The starting design is a nanobody, modelled with all three CDR loops against a largely helical face of an acylphosphatase from Methanolobus.

Target: MKKRAEIIIHGRVQKAGFRDFIDEIAFDLDLNGRVRNLDDGTVQVICEGEDSSITILLEKVNITQYPIKVMSIDVVYKEPTGEYSTFDIIREEDLKEAMYEKIDTMVMHLRGICLSP

Starting nanobody: QVQLVESVGGLVQPGDSLRLSCAASGPTFMILGYAWFRQVPGKEREFVSHISLLGKTHYADSVEGRFTISRDSAKRTVYLQMNTLAPEDTAAYYCAASFGRLLRGRIPDPSYSWGQGTLVTVSS

Predicted structure:
């Protein structure tokens, strides 16, 4: 049975590799949609496909492995729209995040300086 | 940076079996797939086998049915079981790890993390 899931992942989740991890799972499960970082620090996933595949994706993305810590996942199920023919990573936020991570990075960690927004 | 270390290969007779292992260290969460490639001197590296994040396996036609790729996530190790070895399997075997979609093409790429390679010799 085909479904649409609109997913918000909360936690320490906007770290290198997490969207690629989700993308690989979606590809192996034949899910279409997108993954992106939102400005509020969450990761948004929209996916369409078999209900069983969406269930597996939700189980697999719920991880705690440094630097990633998923703290909660919100899911809304809807009727599929068919608007996606592939699964894509939206990367515009990656460039912003990479720039800010360089500012906040090991220099901040090593020197104990916190650069809060 | 991910580091990959292959087991010692060996010299074997035709028909023998050999198991290679490849241990990953460092930020291994970033690894989205593993592959084995091999290289005969004077030739380009060729694809041997791949295992995806969810455990789907793929093989080059020349090894399908004889070789098996597997992984142990707890040990962060990938294996290549090589059965019914023949002289044409003589090569340097390389373990590779990918951080994105590139292993789906099964082509060697500089962006993978690569092991140093291990020699398998099947006597003729």
């Amino acid at each position: 049975m085909k479904k649409r899931a609109e997913i918000i992942i909360h936690g320490r989740v906007q770290k290198a590799g997490f969207r690629d991890f989700i993308d690989e799972i979606a590809f192996d499960l034949d899910l279409n949609g997108r993954v992106r970082n939102l400005d509020d620090g969450t990761v948004q996933v929209i996916c369409e496909g078999e209900d069983s595949s969406i269930t597996i994706l939700l189980e697999k993305v719920n991880i705690t492995q440094y630097p990633i810590k998923v703290m909660s996942i919100d899911v809304v199920y809807k009727e599929p729209t068919g608007e996606y023919s592939t699964f894509d990573i939206i990367r515009e936020e990656d460039l912003k995040e990479a720039m800010y991570e360089k500012i906040d990075t090991m220099v901040m960690h090593l020197r104990g300086i916190c650069l809060s927004p | 940076q991910v580091q990959l270390v292959e087991s010692v290969g060996g010299l074997v007779q035709p028909g023998d079996s050999l198991r290679l292992s490849c241990a990953a260290s460092g930020p291994t969460f970033m690894i989205l797939g593993y592959a084995w490639f091999r290289q005969v001197p004077g030739k380009e590296r060729e694809f041997v086998s791949h295992i995806s994040l969810l455990g789907k396996t793929h093989y080059a036609d020349s090894v399908e049915g004889r070789f098996t790729i597997s992984r142990d996530s707890a040990k962060r190790t990938v294996y290549l079981q090589m059965n019914t070895l023949a002289p044409e399997d003589t090569a340097a075997y390389y373990c590779a790890a990918s951080f994105g979609r590139l292993l789906r093409g099964r082509i060697p790429d500089p962006s993978y993390s690569w092991g140093q390679g291990t020699l398998v010799t099947v006597s003729s």

Residues are numbered sequentially along each chain, not by an antibody scheme. In CDR1, F29 rests on the target's F21, I63, Q65 and I68, and L32 on its D20, F21 and E24. CDR2 covers the helix from F21 to L29, while R101 and R104 in CDR3 form salt bridges with its acidic side. Every structure and outcome here comes from computation rather than measurement.

The first mutant is T28->S/L54->I/R104->G. The binder's T28 has no steady contact, its L54 packs against the target's I25, D28, L29 and K60, and its R104 pairs with target D23 and E24. The mutant ranks far worse, with no reliable pose. Losing the arginine's charge or reshaping the leucine could be responsible, but the swaps can't be separated.

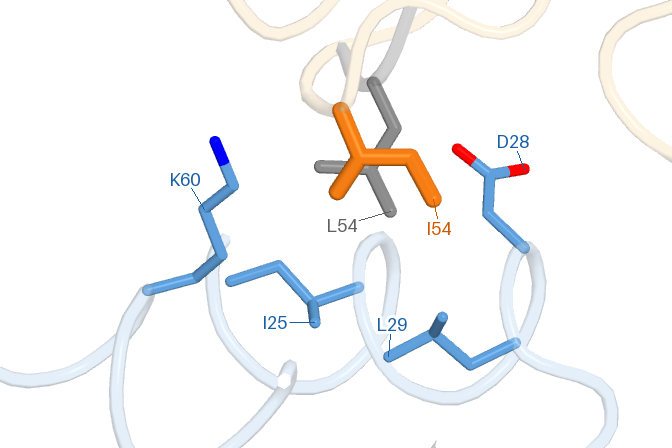
L54->I beside target I25, D28, L29 and K60, with the old side chain gray, the new one orange and the target's residues blue. Here and below, any dashes link polar atoms that lie close in one sampled model; the text counts only contacts that most of the models share.

L54->Y changes that CDR2 leucine alone, which also hydrogen-bonds to target D28 through its backbone. The swap is predicted to impair binding severely, and the model cannot settle on a complex. The site probably has too little room for an aromatic ring.

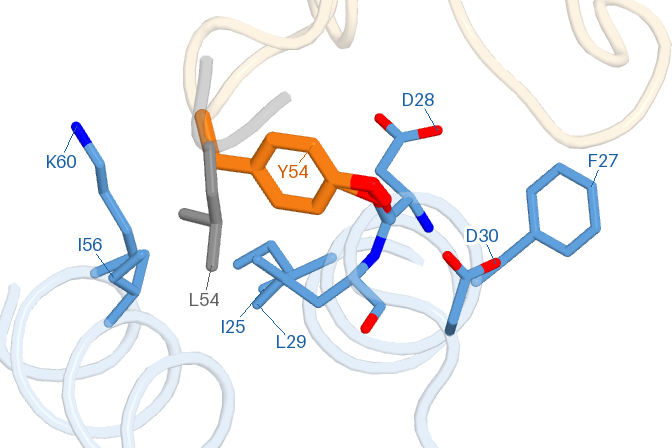
L54->Y among target residues including I25, D28, L29 and K60.

Next comes I31->L/G33->S/F99->R. The binder's I31 and G33 have no steady contacts, and F99 only grazes target D20. This mutant ranks better and becomes the best design so far. L31 packs on target F21 and I68, S33 brushes E24, and R99 lies against A16 and G17 while forming a salt bridge with D20. The pose shifts too: the binder's P27 reaches target Y66 and its M30 reaches I63 and Q65, while F29 and L32 give up contacts. A better-seated CDR1 may explain the gain, though no single swap can claim it.

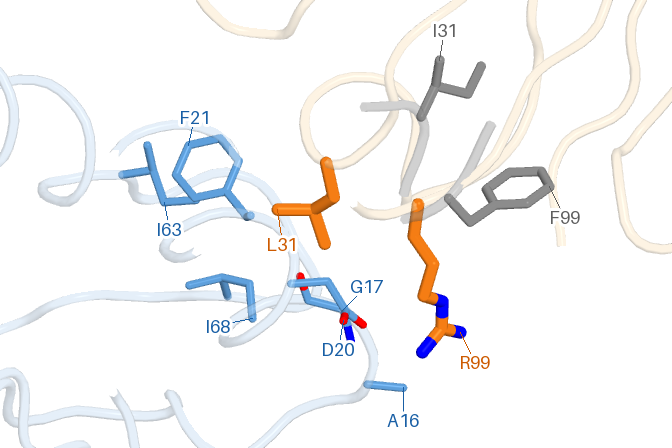
F99->R and I31->L with target A16, G17, D20, F21, I63 and I68.

M30->H replaces the methionine now lying on target I63 and Q65. It is predicted to improve binding and is carried forward. The histidine still packs on Q65 and adds a hydrogen bond to its backbone. Loops often leave backbone groups exposed, and a polar ring can likely satisfy one where methionine cannot.

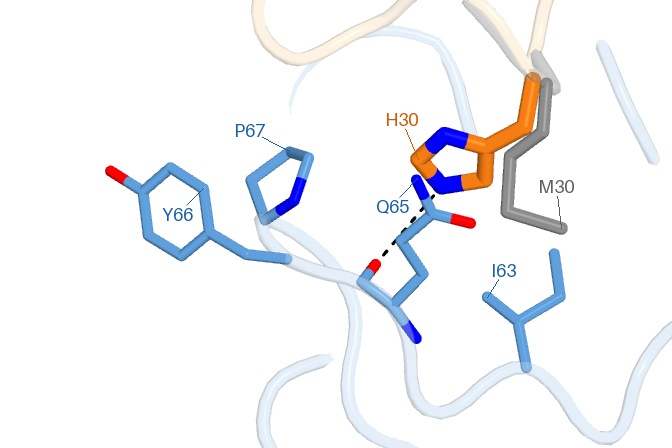
M30->H beside target I63, Q65, Y66 and P67.

In CDR3, R101->S swaps out an arginine that pairs with target D23, leans on E24 and F27, and hydrogen-bonds to the backbone of F87. The change is expected to hurt. Serine hardly reaches D23 and E24. The binder's R104 trades target D28 for D23, and its R99 ends up near the like-charged target R91. Length and positive charge both seem useful at 101.

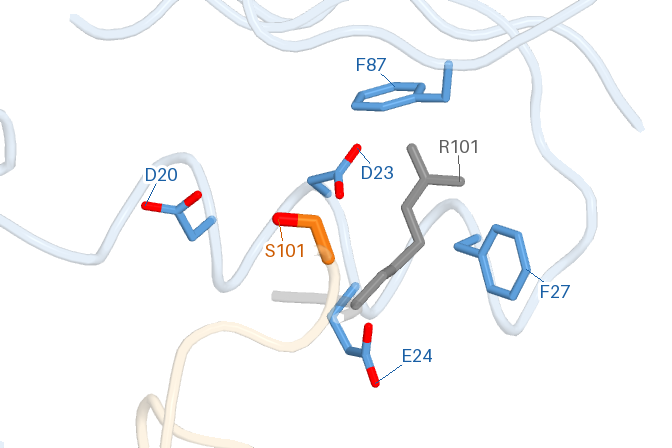
R101->S with target D20, D23, E24, F27 and F87.

H30->T tests the histidine bonded to the backbone of target Q65. It underperforms in silico, so H30 stays. Threonine still packs on Q65 and hydrogen-bonds to it, but no longer to its backbone. Like methionine, it lacks that particular bond, which suggests that polarity alone isn't enough.

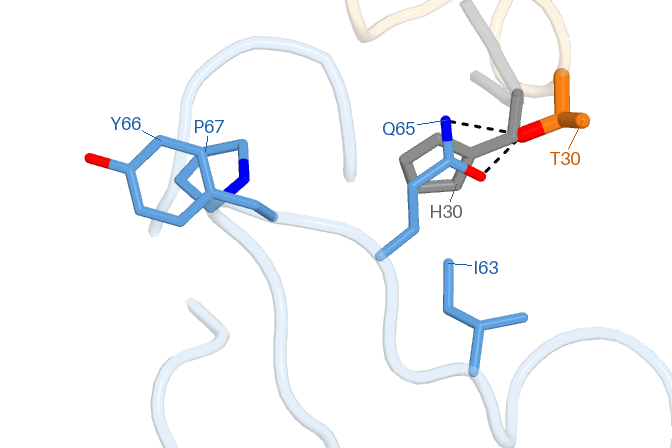
H30->T beside target I63, Q65, Y66 and P67.

L54->V returns to the leucine set among target I25, D28, L29 and K60. This mutant ranks worse. Valine keeps I25 and D28 but falls short of L29 and K60. Taken with the tyrosine, it points to a site that suits leucine's size and reach.

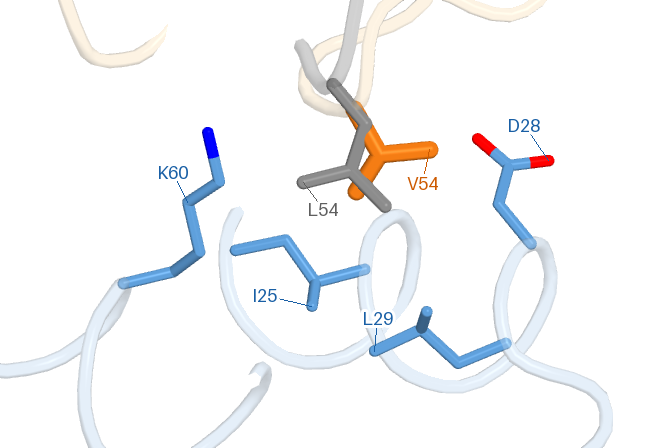
L54->V with target I25, D28, L29 and K60.

P27->T alters the CDR1 proline that rests on target Y66. The swap is predicted to be harmful. Threonine packs on Y66 too, and the binder's H30 even gains a hydrogen bond to target Q65, so the contacts don't explain the result. Proline's rigidity may help hold the loop in shape.

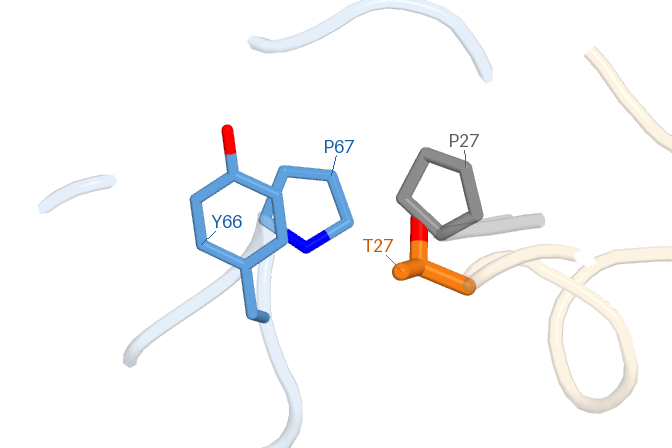
P27->T next to target Y66 and P67.

L31->F puts a ring where the binder's leucine meets target F21 and I68. It ranks far worse. Phenylalanine keeps both contacts and adds I63 and Q65, but the binder's L53 loses target I25 and its R101 stops packing on E24. The extra bulk may nudge the other loops out of place, so a residue that touches more need not make a better design.

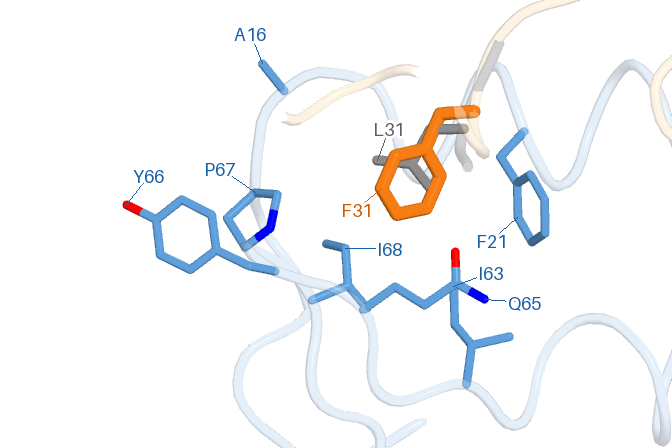
L31->F among target residues including F21, I63, Q65 and I68.

L53->V shortens a CDR2 residue that packs on target F21, E24 and I25. The mutant outperforms the best design so far in silico and takes its place. Valine holds F21 and E24 and lets go of I25, while the binder's H30 picks up target I63. The contacts offer no clear reason, though a smaller side chain might let the loops settle more comfortably.

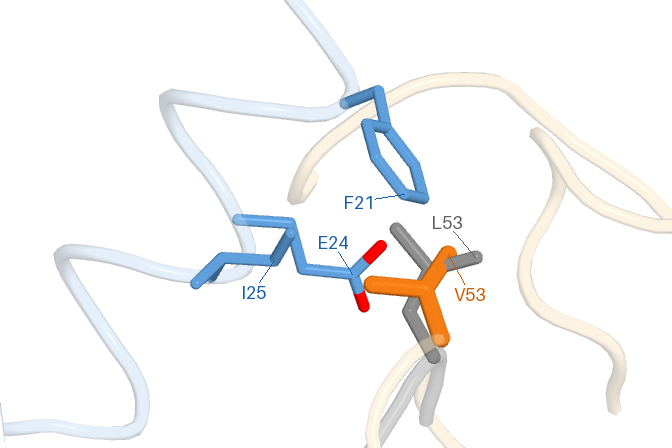
L53->V against target F21, E24 and I25.

P27->V/G100->L/R101->K spans two loops. The binder's P27 sits on target Y66, G100 skims D20 and E24, and R101 engages D23, E24, F27 and F87. Together the swaps are expected to hurt badly. V27 still touches Y66, L100 brushes E24 and F27, and K101 keeps all of the arginine's partners except E24. But the pose shifts, and the binder's R104 loses its salt bridges to target E24 and D28, a plausible cost that can't be pinned on one swap.

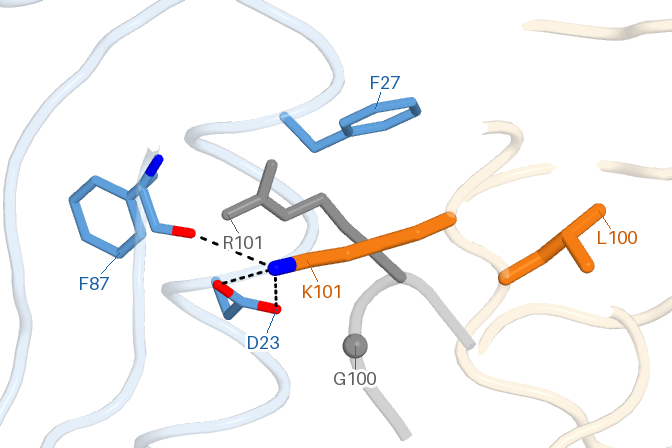
R101->K and G100->L near target D23, F27 and F87, with the old binder laid onto the new pose.

K56->Q/G100->N/R101->K changes the same two CDR3 positions, along with a binder lysine that packs on target D28 and hydrogen-bonds to its backbone. It ranks far worse and yields no trustworthy pose. Removing a positive charge beside this acidic helix may contribute, as may giving position 100 a side chain.

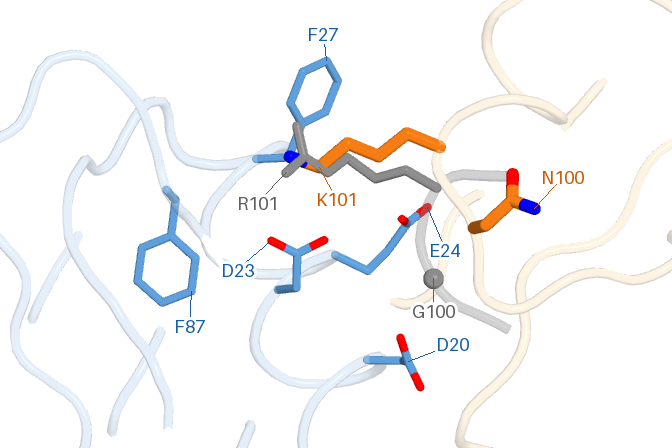
R101->K and G100->N with target D20, D23, E24, F27 and F87.

T28->R/S33->W/V53->M enlarges three binder residues: T28 now rests on target P67, S33 grazes E24, and V53 packs on F21 and E24. The combination is predicted to be very harmful, and no convincing complex emerges. Crowding is a reasonable guess, with the culprit unknown.

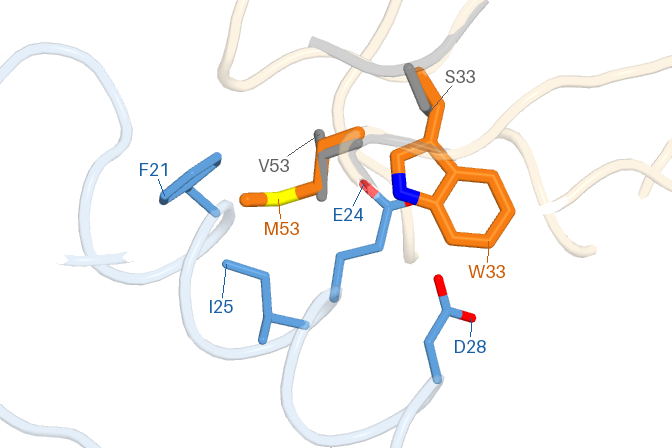
V53->M and S33->W near target F21, E24, I25 and D28, with the mutant laid onto the earlier design's pose.

In L31->Y/R99->T/G100->E, the outgoing leucine is nestled among target A16, F21, P67 and I68, the arginine pairs with D20, and the glycine lies near D20 and E24. This mutant underperforms by a wide margin in silico, with no dependable pose. Tyrosine may crowd position 31 as phenylalanine seemed to, and a glutamate at 100 would face the target's own negative charges.

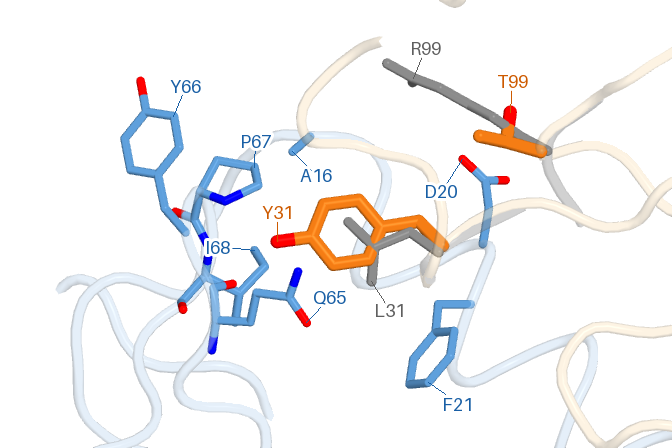
L31->Y and R99->T near target A16, D20, F21, P67 and I68, with the mutant laid onto the earlier design's pose.

G100->L/R101->K/R104->K stays within CDR3, replacing the glycine near target D20 and E24, the arginine paired with D23, and the arginine that bridges E24 and D28 while lying on F27. It ranks worse. L100 packs on target F27 and K101 keeps D23, F27 and F87, but K104 holds no steady contact. The charge is unchanged, so arginine's broad, flat tip may matter at 104, although the other swaps cloud that reading.

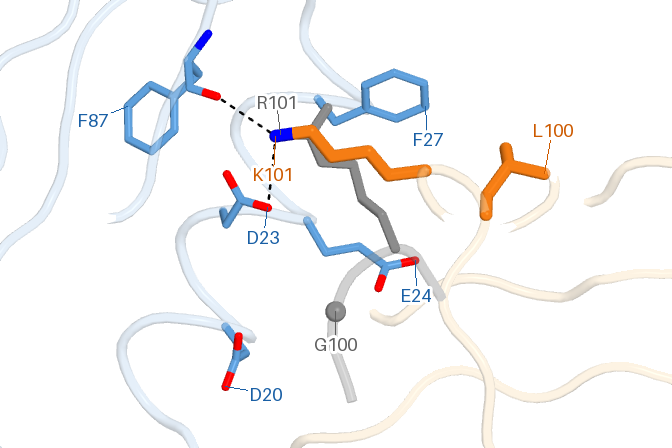
R101->K and G100->L with target D20, D23, E24, F27 and F87.

R99->Y exchanges the binder residue that packs on target G17 and forms a salt bridge with D20. It is predicted to be harmless but no help, so R99 stays. Tyrosine packs on G17 and D20 without the charge pair, and small contact gains and losses appear elsewhere. The salt bridge therefore looks dispensable, at least when another large side chain covers the spot.

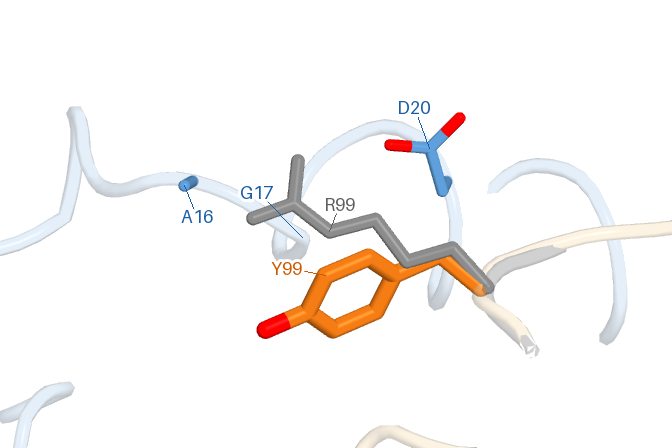
R99->Y beside target A16, G17 and D20.

S52->P replaces a CDR2 serine that touches target E24 and hydrogen-bonds to D28. The mutant ranks about the same and is not carried forward. Proline only brushes those residues, and the binder's L54 and K56 stop packing on target D28. The contacts don't explain why this costs so little.

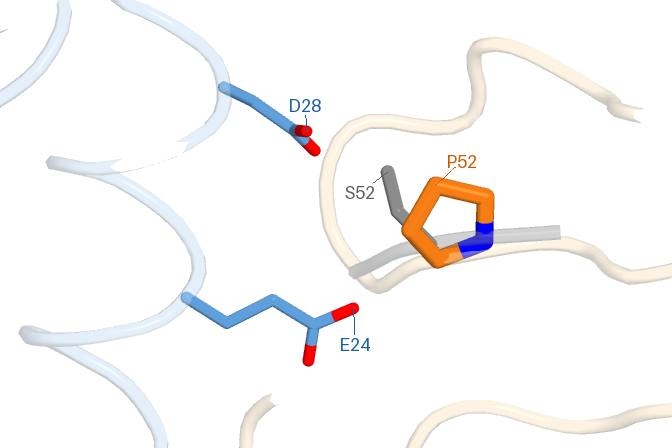
S52->P next to target E24 and D28.

The best design overall carries M30->H/I31->L/G33->S/L53->V/F99->R. It ranks far better than the start, and its interface is predicted with confidence.

Final nanobody: QVQLVESVGGLVQPGDSLRLSCAASGPTFHLLSYAWFRQVPGKEREFVSHISVLGKTHYADSVEGRFTISRDSAKRTVYLQMNTLAPEDTAAYYCAASRGRLLRGRIPDPSYSWGQGTLVTVSS

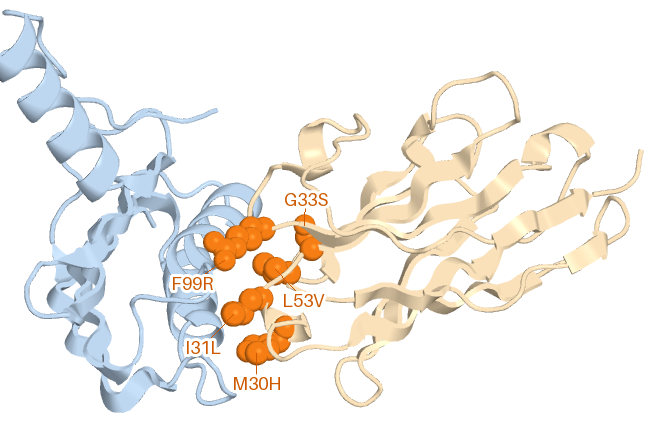
The final complex, with the target pale blue, the binder pale orange and the side chains that differ from the start as orange spheres.

For this target, the predictions favor modest aliphatic side chains on the hydrophobic patches and positive charge along the acidic helix. In the binder's CDR1, that means leucine at 31 against target F21 and I68, helped by proline at 27 on Y66 and histidine at 30 reaching the backbone of Q65. In CDR2, it means valine at 53 on target F21 and E24, and leucine at 54 spanning I25, D28, L29 and K60. In CDR3, it means arginine at 101 for target D23 and F87, and probably at 104 for E24 and D28. Binder positions 52 and 99 allow some freedom, accepting proline and tyrosine respectively.

The predictions argue against aromatic rings at binder positions 31 and 54, and against shortening 54 or cutting 101 down to serine. Every mutant that replaced the binder's G100 also ranked lower, though always alongside other swaps, so keeping that glycine is the cautious choice.